# Substitutions in a nanobody against a Klebsiella pneumoniae glycosyltransferase

Target, a glycosyltransferase from Klebsiella pneumoniae: MVSGRIEPRKNQIRIINDLCTTNYKICFVGGANENNAIYFDKFMELINRFPNMMYLGKVSPEEMTRLYYKSKIHISASWFEVSSLVDLEAYYCGCSVISSKNGYTSELLGERVFYFDPKENENLSAVVGDAMKAIPVKDYKEFIAMHHDWEINSLKLLRDLEYKIEGRNV

Starting nanobody, numbered sequentially rather than by an antibody scheme: EVQLVESGGGLVQTGGSLRLSCTASGSFSDFLQMGWYRQVPGTQYELVAGIYSDGYINYEDSVKGRFTISRDNAKNTLYLQMNSLKPEDTGMYYCAGFHRSILERSWGQGTQVTVSS

In silico complex, binder last:
């Protein structure tokens, strides 16, 4: 699963190019970026070329949580990230997470997730193979305890994750 | 099991019109994405028109302004209105959608569209 707006910063085309010949089924979820029609058109061309690649558009937050729960892997290959809420959401919904090295996920989750550097010639398929072997974590209470030392802007995300995780336990 | 069934294909002359219909055995509200696809023999499927859960609509460049996709959730029906048909539009047309519960694209059996010169 890959979440985020379809735009050059999110680097979805790299994910398609690295994984298009694999048997992995990959869903891209996020709104079109009208300010980058050339990038979106190229993205859609690749989506339509490869039957294992699926684009779902923008979905509700409830549907996003359902997709995280049912997905084995979440991938972020962004060139730049200030704060990747989707990496945290995916992790605590039980995904094995592959995060961009160019974000702050390492300061929040450390060695709990896998990392990919979009500046390297490393093929993403090898990192996905390693992530597929990982045992997912489904302990939201551990996440909150670890997060007590975090920045203020993360508190809203933690409450939202706690609500959604507890909703699934019923 | 979700079944998709297409209808409305046939033989038409250049400049003619056809309306394709797709019905589902389940609720269309369970599809996050639906679309019409066509296959040229020996190639992969291509998206002709797609409709998404947020109301976004995408058309392949060669059909823009000639084809219109629409969706009626109450009737569990997806439509493709095909106007100003060209011989290049000839092919097998498939209804397909991504079902939230299966996490896979479900395909219909297809309907043949043939446009004569």
């Amino acid at each position: 699963m890959v979440s985020g707006r379809i735009e050059p910063r999110k680097n979805q085309i790299r994910i398609i190019n690295d994984l298009c010949t694999t048997n992995y089924k990959i869903c891209f979820v996020g709104g079109a970026n009208e300010n980058n029609a050339i990038y979106f058109d190229k993205f859609m061309e690749l989506i339509n070329r490869f039957p294992n690649m699926m684009y779902l558009g923008k979905v509700s937050p409830e549907e996003m949580t359902r997709l995280y729960y049912k997905s084995k892997i979440h991938i972020s290959a962004s060139w730049f990230e200030v704060s990747s809420l989707v990496d945290l959401e995916a992790y605590y919904c039980g995904c094995s997470v592959i995060s961009s090295k160019n974000g702050y996920t390492s300061e929040l989750l450390g060695e709990r997730v896998f990392y990919f550097d979009p500046k390297e010639n490393e093929n993403l398929s090898a990192v996905v193979g390693d992530a597929m072997k990982a045992i997912p974590v489904k302990d939201y209470k551990e996440f909150i305890a670890m997060h007590h030392d975090w920045e203020i802007n993360s508190l809203k995300l933690l409450r939202d994750l706690e609500y959604k995780i507890e909703g699934r336990n019923v | 099991e979700v079944q998709l069934v297409e209808s409305g294909g046939g033989l038409v002359q250049t400049g003619g019109s056809l309306r394709l219909s797709c019905t589902a055995s389940g609720s269309f509200s369970d599809f996050l994405q639906m679309g019409w696809y066509r296959q040229v023999p020996g190639t992969q499927y291509e998206l002709v028109a797609g409709i998404y859960s947020d109301g976004y609509i995408n058309y392949e460049d060669s059909v823009k302004g000639r084809f219109t996709i629409s969706r009626d959730n109450a009737k569990n029906t997806l439509y493709l209105q095909m106007n100003s048909l060209k011989p290049e539009d000839t092919g097998m047309y498939y209804c397909a959608g991504f079902h939230r519960s299966i996490l896979e694209r479900s395909w219909g059996q297809g309907t043949q569209v043939t446009v004569s010169s």

None of these binders was made or assayed; all structures and binding effects are predictions.

## Design 1

With Asp54→Tyr + Leu103→Trp in the binder, predicted affinity fell sharply below that of the starting nanobody. Asp54 in CDR2 had rested against target Lys58 and hydrogen-bonded to its backbone, while Leu103 in CDR3 lay against target Lys70. Either aromatic replacement may have been too bulky, but the variant had no reliable pose from which to read new contacts.

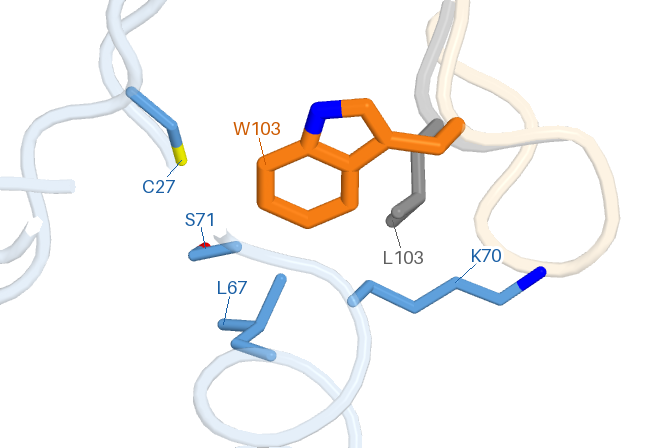
Binder Leu103→Trp, with the old side chain gray, the new one orange, and target Cys27, Leu67, Lys70 and Ser71 blue. Throughout, dashed lines are the polar contacts of just the one model drawn; the text counts only contacts that most of the models share.

## Design 2

The prediction placed Tyr52→Glu + Glu104→Arg far below the starting nanobody, with no dependable binding geometry. The CDR2 ring of Tyr52 had covered target Tyr55 and Leu56, and Glu104 in CDR3 had formed a salt bridge with target Lys25. Putting a charge on a hydrophobic patch and reversing a paired charge were both plausible costs.

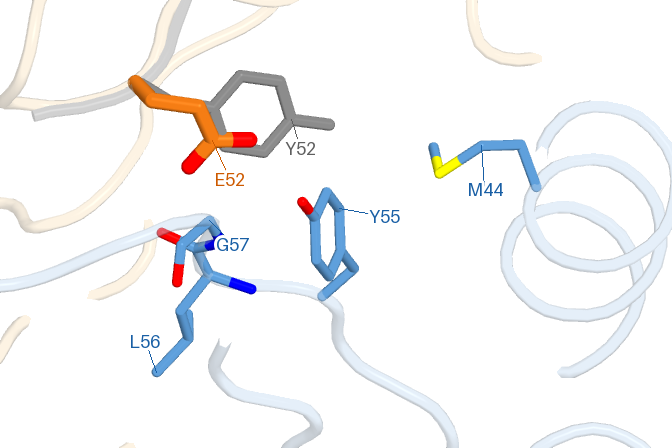
Binder Tyr52→Glu, overlaid on the earlier pose, near target Met44, Tyr55 and Leu56.

## Design 3

Once Arg100→Asn + Arg105→Tyr was introduced, the computed verdict was severe impairment. In CDR3, Arg100 had made a salt bridge with target Glu63, despite the nearby positive charge of target Arg66, whereas Arg105 only grazed target Pro51, Met53 and Met54. The variant could not be placed reliably, perhaps because a short, neutral asparagine cannot sustain that bridge.

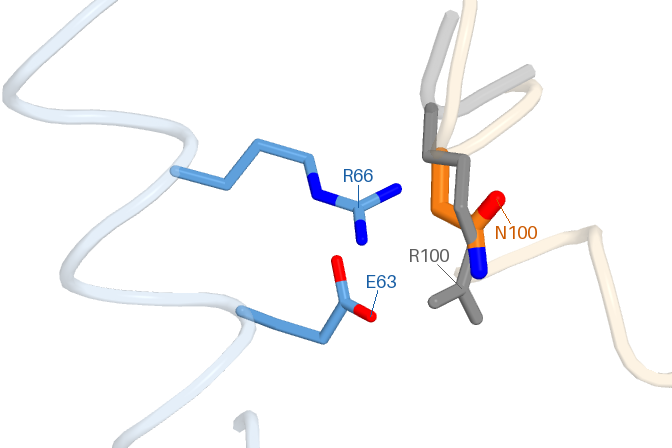
Binder Arg100→Asn beside target Glu63 and Arg66.

## Design 4

The Gln33→Leu + Arg105→Thr variant was scored as strongly detrimental to predicted binding. Gln33 in CDR1 had touched target Leu56, and binder Arg105 had been only marginally involved. Leucine would ordinarily suit a hydrophobic neighbour, so the old contacts did not explain the loss, and no trustworthy new ones emerged.

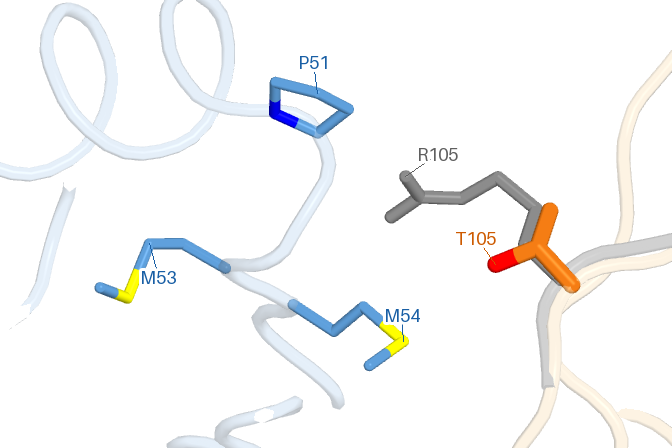
Binder Arg105→Thr, overlaid on the earlier pose, near target Pro51, Met53 and Met54.

## Design 5

Putting Asp54→Tyr + Tyr56→Val into CDR2 greatly lowered expected affinity and left the pose uncertain. The binder gave up both the aspartate that bonded to target Lys58 and the ring that lay against target Ala32 and Phe40. Asp54→Tyr had now featured in two losses, though never alone.

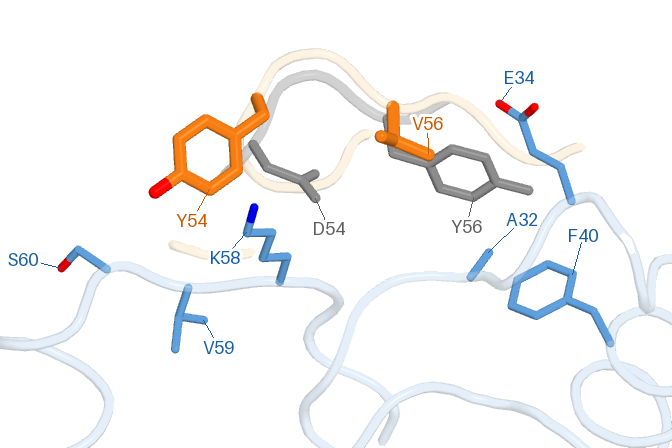
Binder Asp54→Tyr + Tyr56→Val with target Ala32, Phe40 and Lys58.

## Design 6

Modelling ranked Leu32→Phe + Asn58→Met far beneath the starting nanobody, without a convincing complex. Leu32 in CDR1 had sat against target Glu63 and Leu67, and Asn58 in CDR2 had brushed target Met44. A rigid ring may have fitted poorly beside the helix bearing Glu63, although the methionine could also have been responsible.

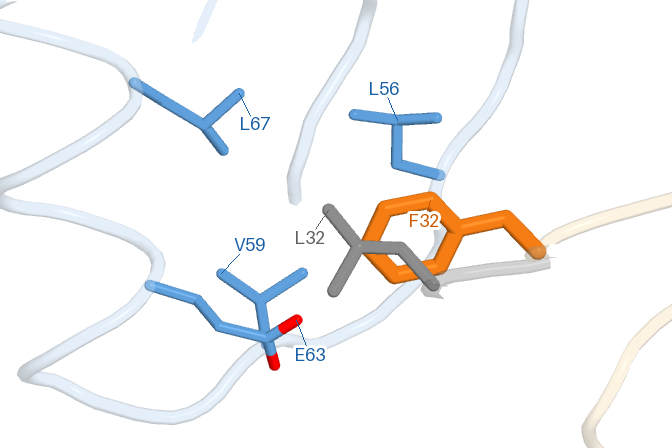
Binder Leu32→Phe among target Leu56, Val59, Glu63 and Leu67.

## Design 7

When Tyr52→Glu + Asp54→Leu was introduced, the predicted result was a large impairment. The pair removed the binder's aromatic cover over target Tyr55 and Leu56 along with its polar side chain at target Lys58. No settled pose remained, suggesting that this CDR2 surface could not simply swap the places of an acid and a hydrophobic group.

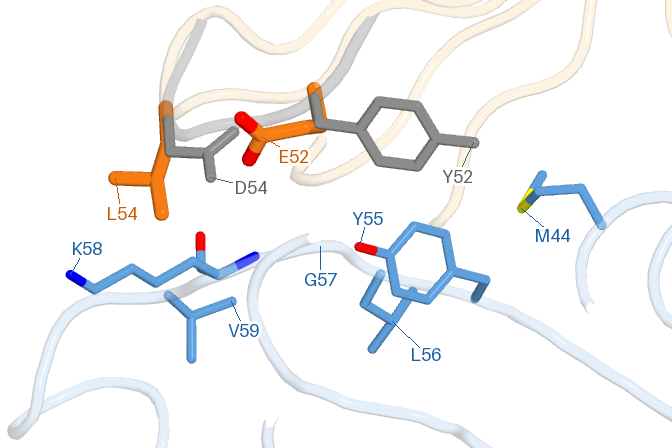
Binder Tyr52→Glu + Asp54→Leu, overlaid on the earlier pose, along target Tyr55, Leu56, Gly57 and Lys58.

## Design 8

For the Asp54→Asn + Arg100→Ser variant, the computed verdict was highly detrimental. Asparagine kept the shape of the binder residue at target Lys58 but not its charge, and serine could not replace the salt bridge to target Glu63. New contacts were undefined, but both replacements of binder Arg100 had accompanied large losses, consistent with a useful bridge.

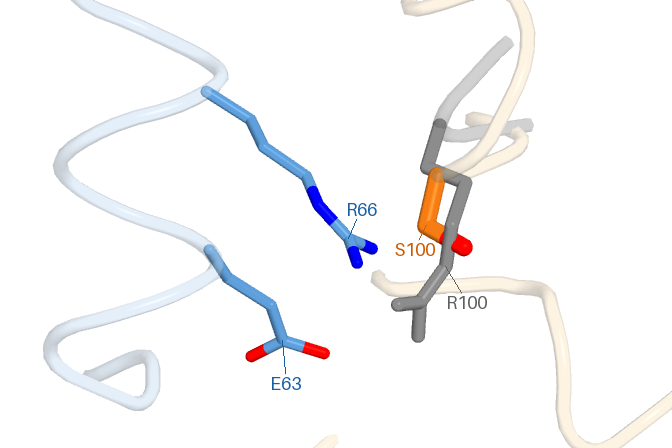
Binder Arg100→Ser beside target Glu63 and Arg66.

## Design 9

With Asp54→Ser + Phe98→Leu in the binder, modelled affinity dropped steeply. Phe98 in CDR3 had occupied a hydrophobic patch formed by target Cys27, Met54 and Leu56. Leucine may have underfilled it, while serine may have fallen short of the backbone of target Lys58; the pose was too uncertain to tell.

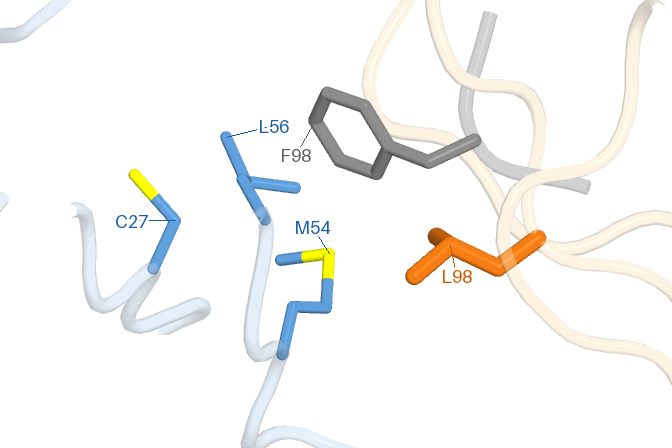
Binder Phe98→Leu against target Cys27, Met54 and Leu56.

## Design 10

Scoring put Phe98→Leu + Ile102→Leu far below the starting nanobody in predicted binding, again without a credible pose. Ile102 in CDR3 had held no lasting contact with the target. Suspicion therefore fell on the loss of the ring from target Cys27, Met54 and Leu56, although an effect on loop shape remained possible.

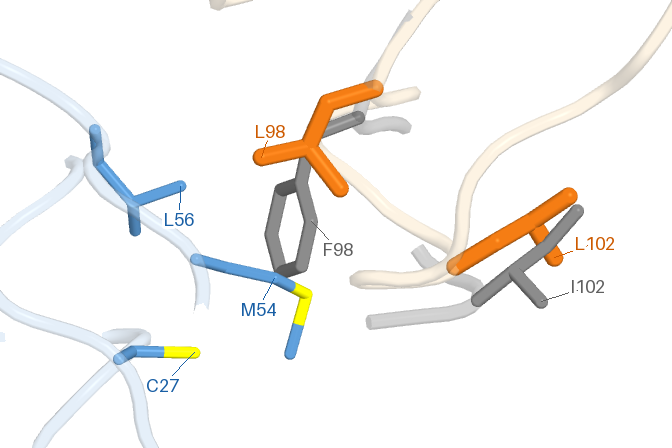
Binder Phe98→Leu + Ile102→Leu with target Cys27, Met54 and Leu56.

## Design 11

Introducing Ser53→Thr + Asp54→Asn brought a prediction of severely impaired binding. Both original CDR2 residues had hydrogen-bonded to the backbone of target Lys58. Even these conservative substitutions left no dependable complex, so the turn may have been sensitive to an added methyl group, a lost charge, or both.

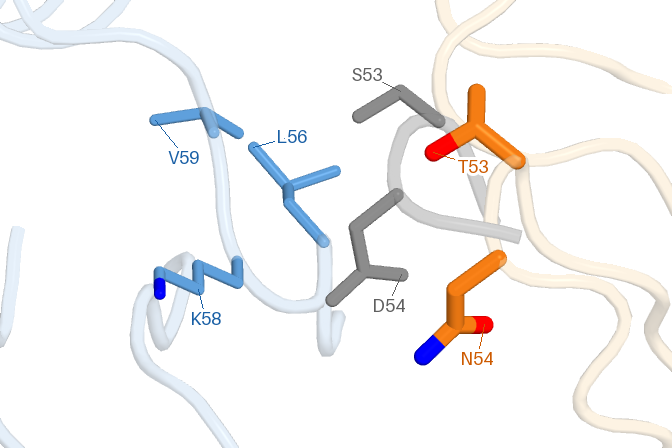
Binder Ser53→Thr + Asp54→Asn near target Leu56, Lys58 and Val59.

## Design 12

The Asp54→Ser + Tyr56→Lys variant was computed to be very detrimental, leaving the starting nanobody as the best design so far. Besides altering the contact with target Lys58, it put a charge where the binder's ring had met target Ala32 and Phe40. That nonpolar surface seemed a poor partner for lysine, though no reliable pose could confirm it.

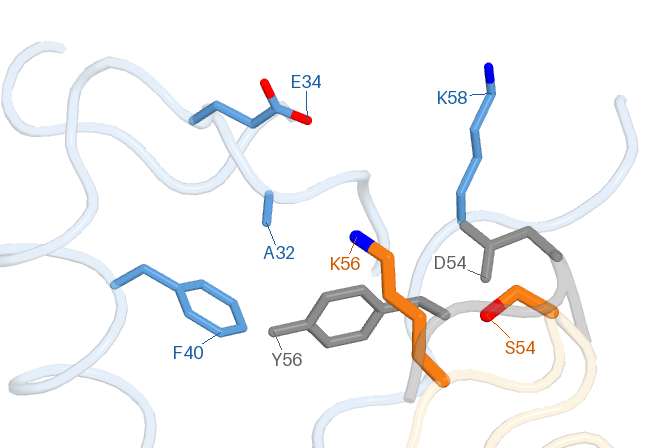
Binder Asp54→Ser + Tyr56→Lys with target Ala32, Glu34, Phe40 and Lys58.

## Design 13

When Tyr56→Phe + Arg105→Gln went into the binder, predicted affinity rose, and this became the best design so far. Phe56 lay against target Phe40 and Tyr55, where tyrosine had met Ala32 and Phe40. Gln105 settled onto target Met54, which arginine had only skimmed. Shedding a hydroxyl and a charge may have suited these hydrophobic neighbours, but neither substitution could be credited alone.

The pose also shifted. Binder Leu32 moved from target Leu67 to Val59, framework Gln44 reached target Pro51, and framework Leu47 formed a backbone-to-backbone hydrogen bond with target Asn48. In exchange, binder Gln33 left target Leu56, and binder Ser53 lost its hydrogen bond to target Lys58.

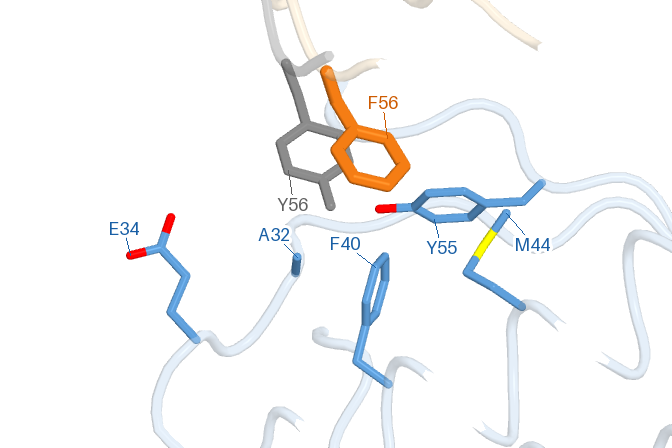
Binder Tyr56→Phe among target Ala32, Phe40, Met44 and Tyr55.

## Design 14

The prediction set Tyr52→Asn + Gln105→Tyr far below design 13, with no clear binding mode. The binder lost its ring over target Tyr55 and Leu56, and a bulkier residue replaced the glutamine at target Met54. As with glutamate earlier, a small polar residue at position 52 probably covered too little surface, though Tyr105 had also appeared in a previous loss.

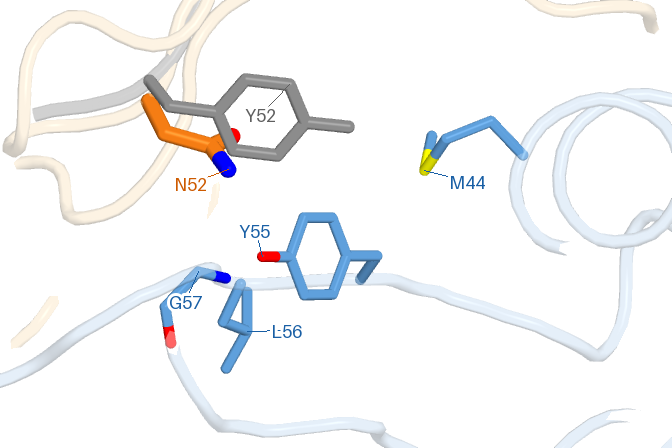
Binder Tyr52→Asn near target Met44, Tyr55 and Leu56.

## Design 15

With Leu32→Asp + Ile102→Val introduced, the modelled verdict was major impairment relative to design 13. Binder Leu32 had leaned on target Val59, while binder Ile102 scarcely reached target Lys70. The variant could not be positioned with confidence; a carboxylate would plausibly be unwelcome beside that valine and near target Glu63.

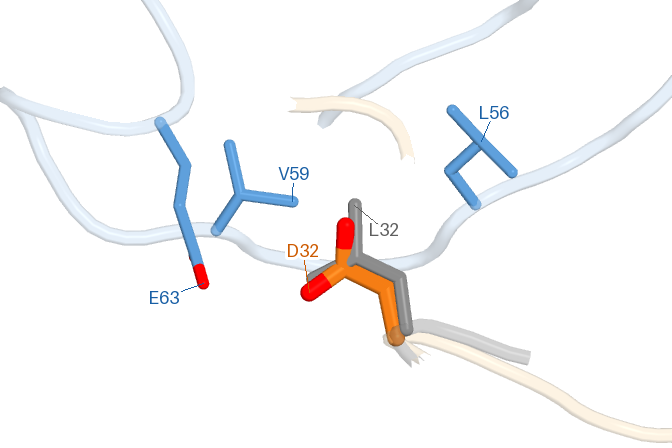
Binder Leu32→Asp, overlaid on the earlier pose, near target Leu56, Val59 and Glu63.

## Design 16

The Tyr52→Trp + Phe56→Val variant was scored as beneficial to predicted binding and replaced design 13 as the best design so far. Trp52 kept the contacts with target Tyr55 and Leu56, added Met44, and hydrogen-bonded to the Tyr55 backbone. Val56 retained target Phe40 but no longer reached Tyr55. Elsewhere, binder Asp54 recovered its hydrogen bond to the backbone of target Lys58, and binder Phe98 lost contact with target Met54.

The smaller valine may have made room for the indole, which offers a broader face and an NH donor. Its presence here also suggested that Asp54→Tyr had been the greater problem in design 5, although the surrounding residues differed.

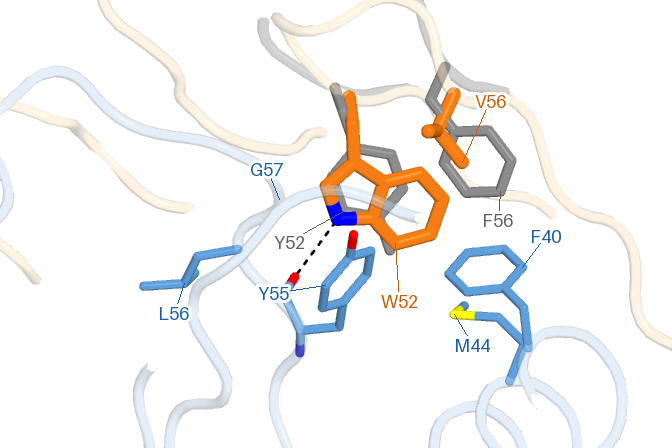
Binder Tyr52→Trp + Phe56→Val with target Phe40, Met44, Tyr55 and Leu56.

## Design 17

Adding Phe28→Val + Ser101→Leu raised predicted affinity above that of design 16, and both substitutions were kept. Position 28 in CDR1 had no persistent target contact before or after, and Leu101 in CDR3 just grazed target Arg66, where serine had made no stable contact. Binder Asp54 gained a contact with target Gly57, while binder Ile102 lost a backbone hydrogen bond to target Lys70. These small changes did not readily explain the gain.

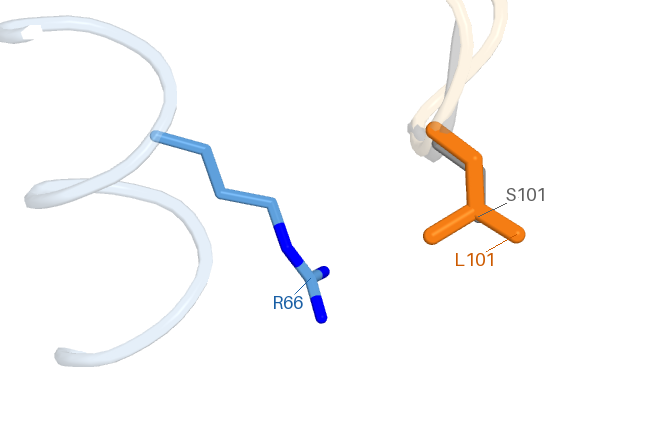
Binder Ser101→Leu beside target Arg66.

## The final design and what the target favored

Design 17 was the best overall, with predicted binding far better than at the start. It carried Phe28→Val + Tyr52→Trp + Tyr56→Val + Ser101→Leu + Arg105→Gln, and its interface was modelled with confidence.

Final sequence: EVQLVESGGGLVQTGGSLRLSCTASGSVSDFLQMGWYRQVPGTQYELVAGIWSDGVINYEDSVKGRFTISRDNAKNTLYLQMNSLKPEDTGMYYCAGFHRLILEQSWGQGTQVTVSS

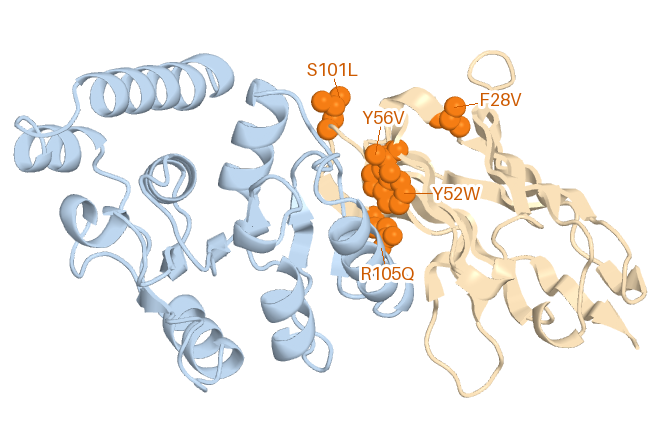
The final complex, with the target pale blue, the binder pale orange, and side chains that differ from the start as orange spheres.

Because substitutions always came in pairs, preferences at single positions remained inferences. The predictions favored two aromatic anchors on the binder: Trp52 over target Met44, Tyr55 and Leu56, and Phe98, which in the final model met target Cys27, Leu56, Leu67 and once more Met54. Around them, they favored nonpolar binder residues, with Leu32 on target Val59, Val56 or Phe56 on target Phe40, and Leu103 along target Arg66, Leu67 and Lys70.

The favored polar residues were binder Asp54 at the backbone of target Lys58, neutral Gln105 on target Met54, and Arg100 and Glu104, which finished in salt bridges with target Glu63 and Lys70, respectively. Binder Leu47 and Asn58 added hydrogen bonds to target Asn48. The predictions argued against replacing binder Asp54 or Arg100, removing the rings at 52 or 98, or placing a charge at 32 or 56.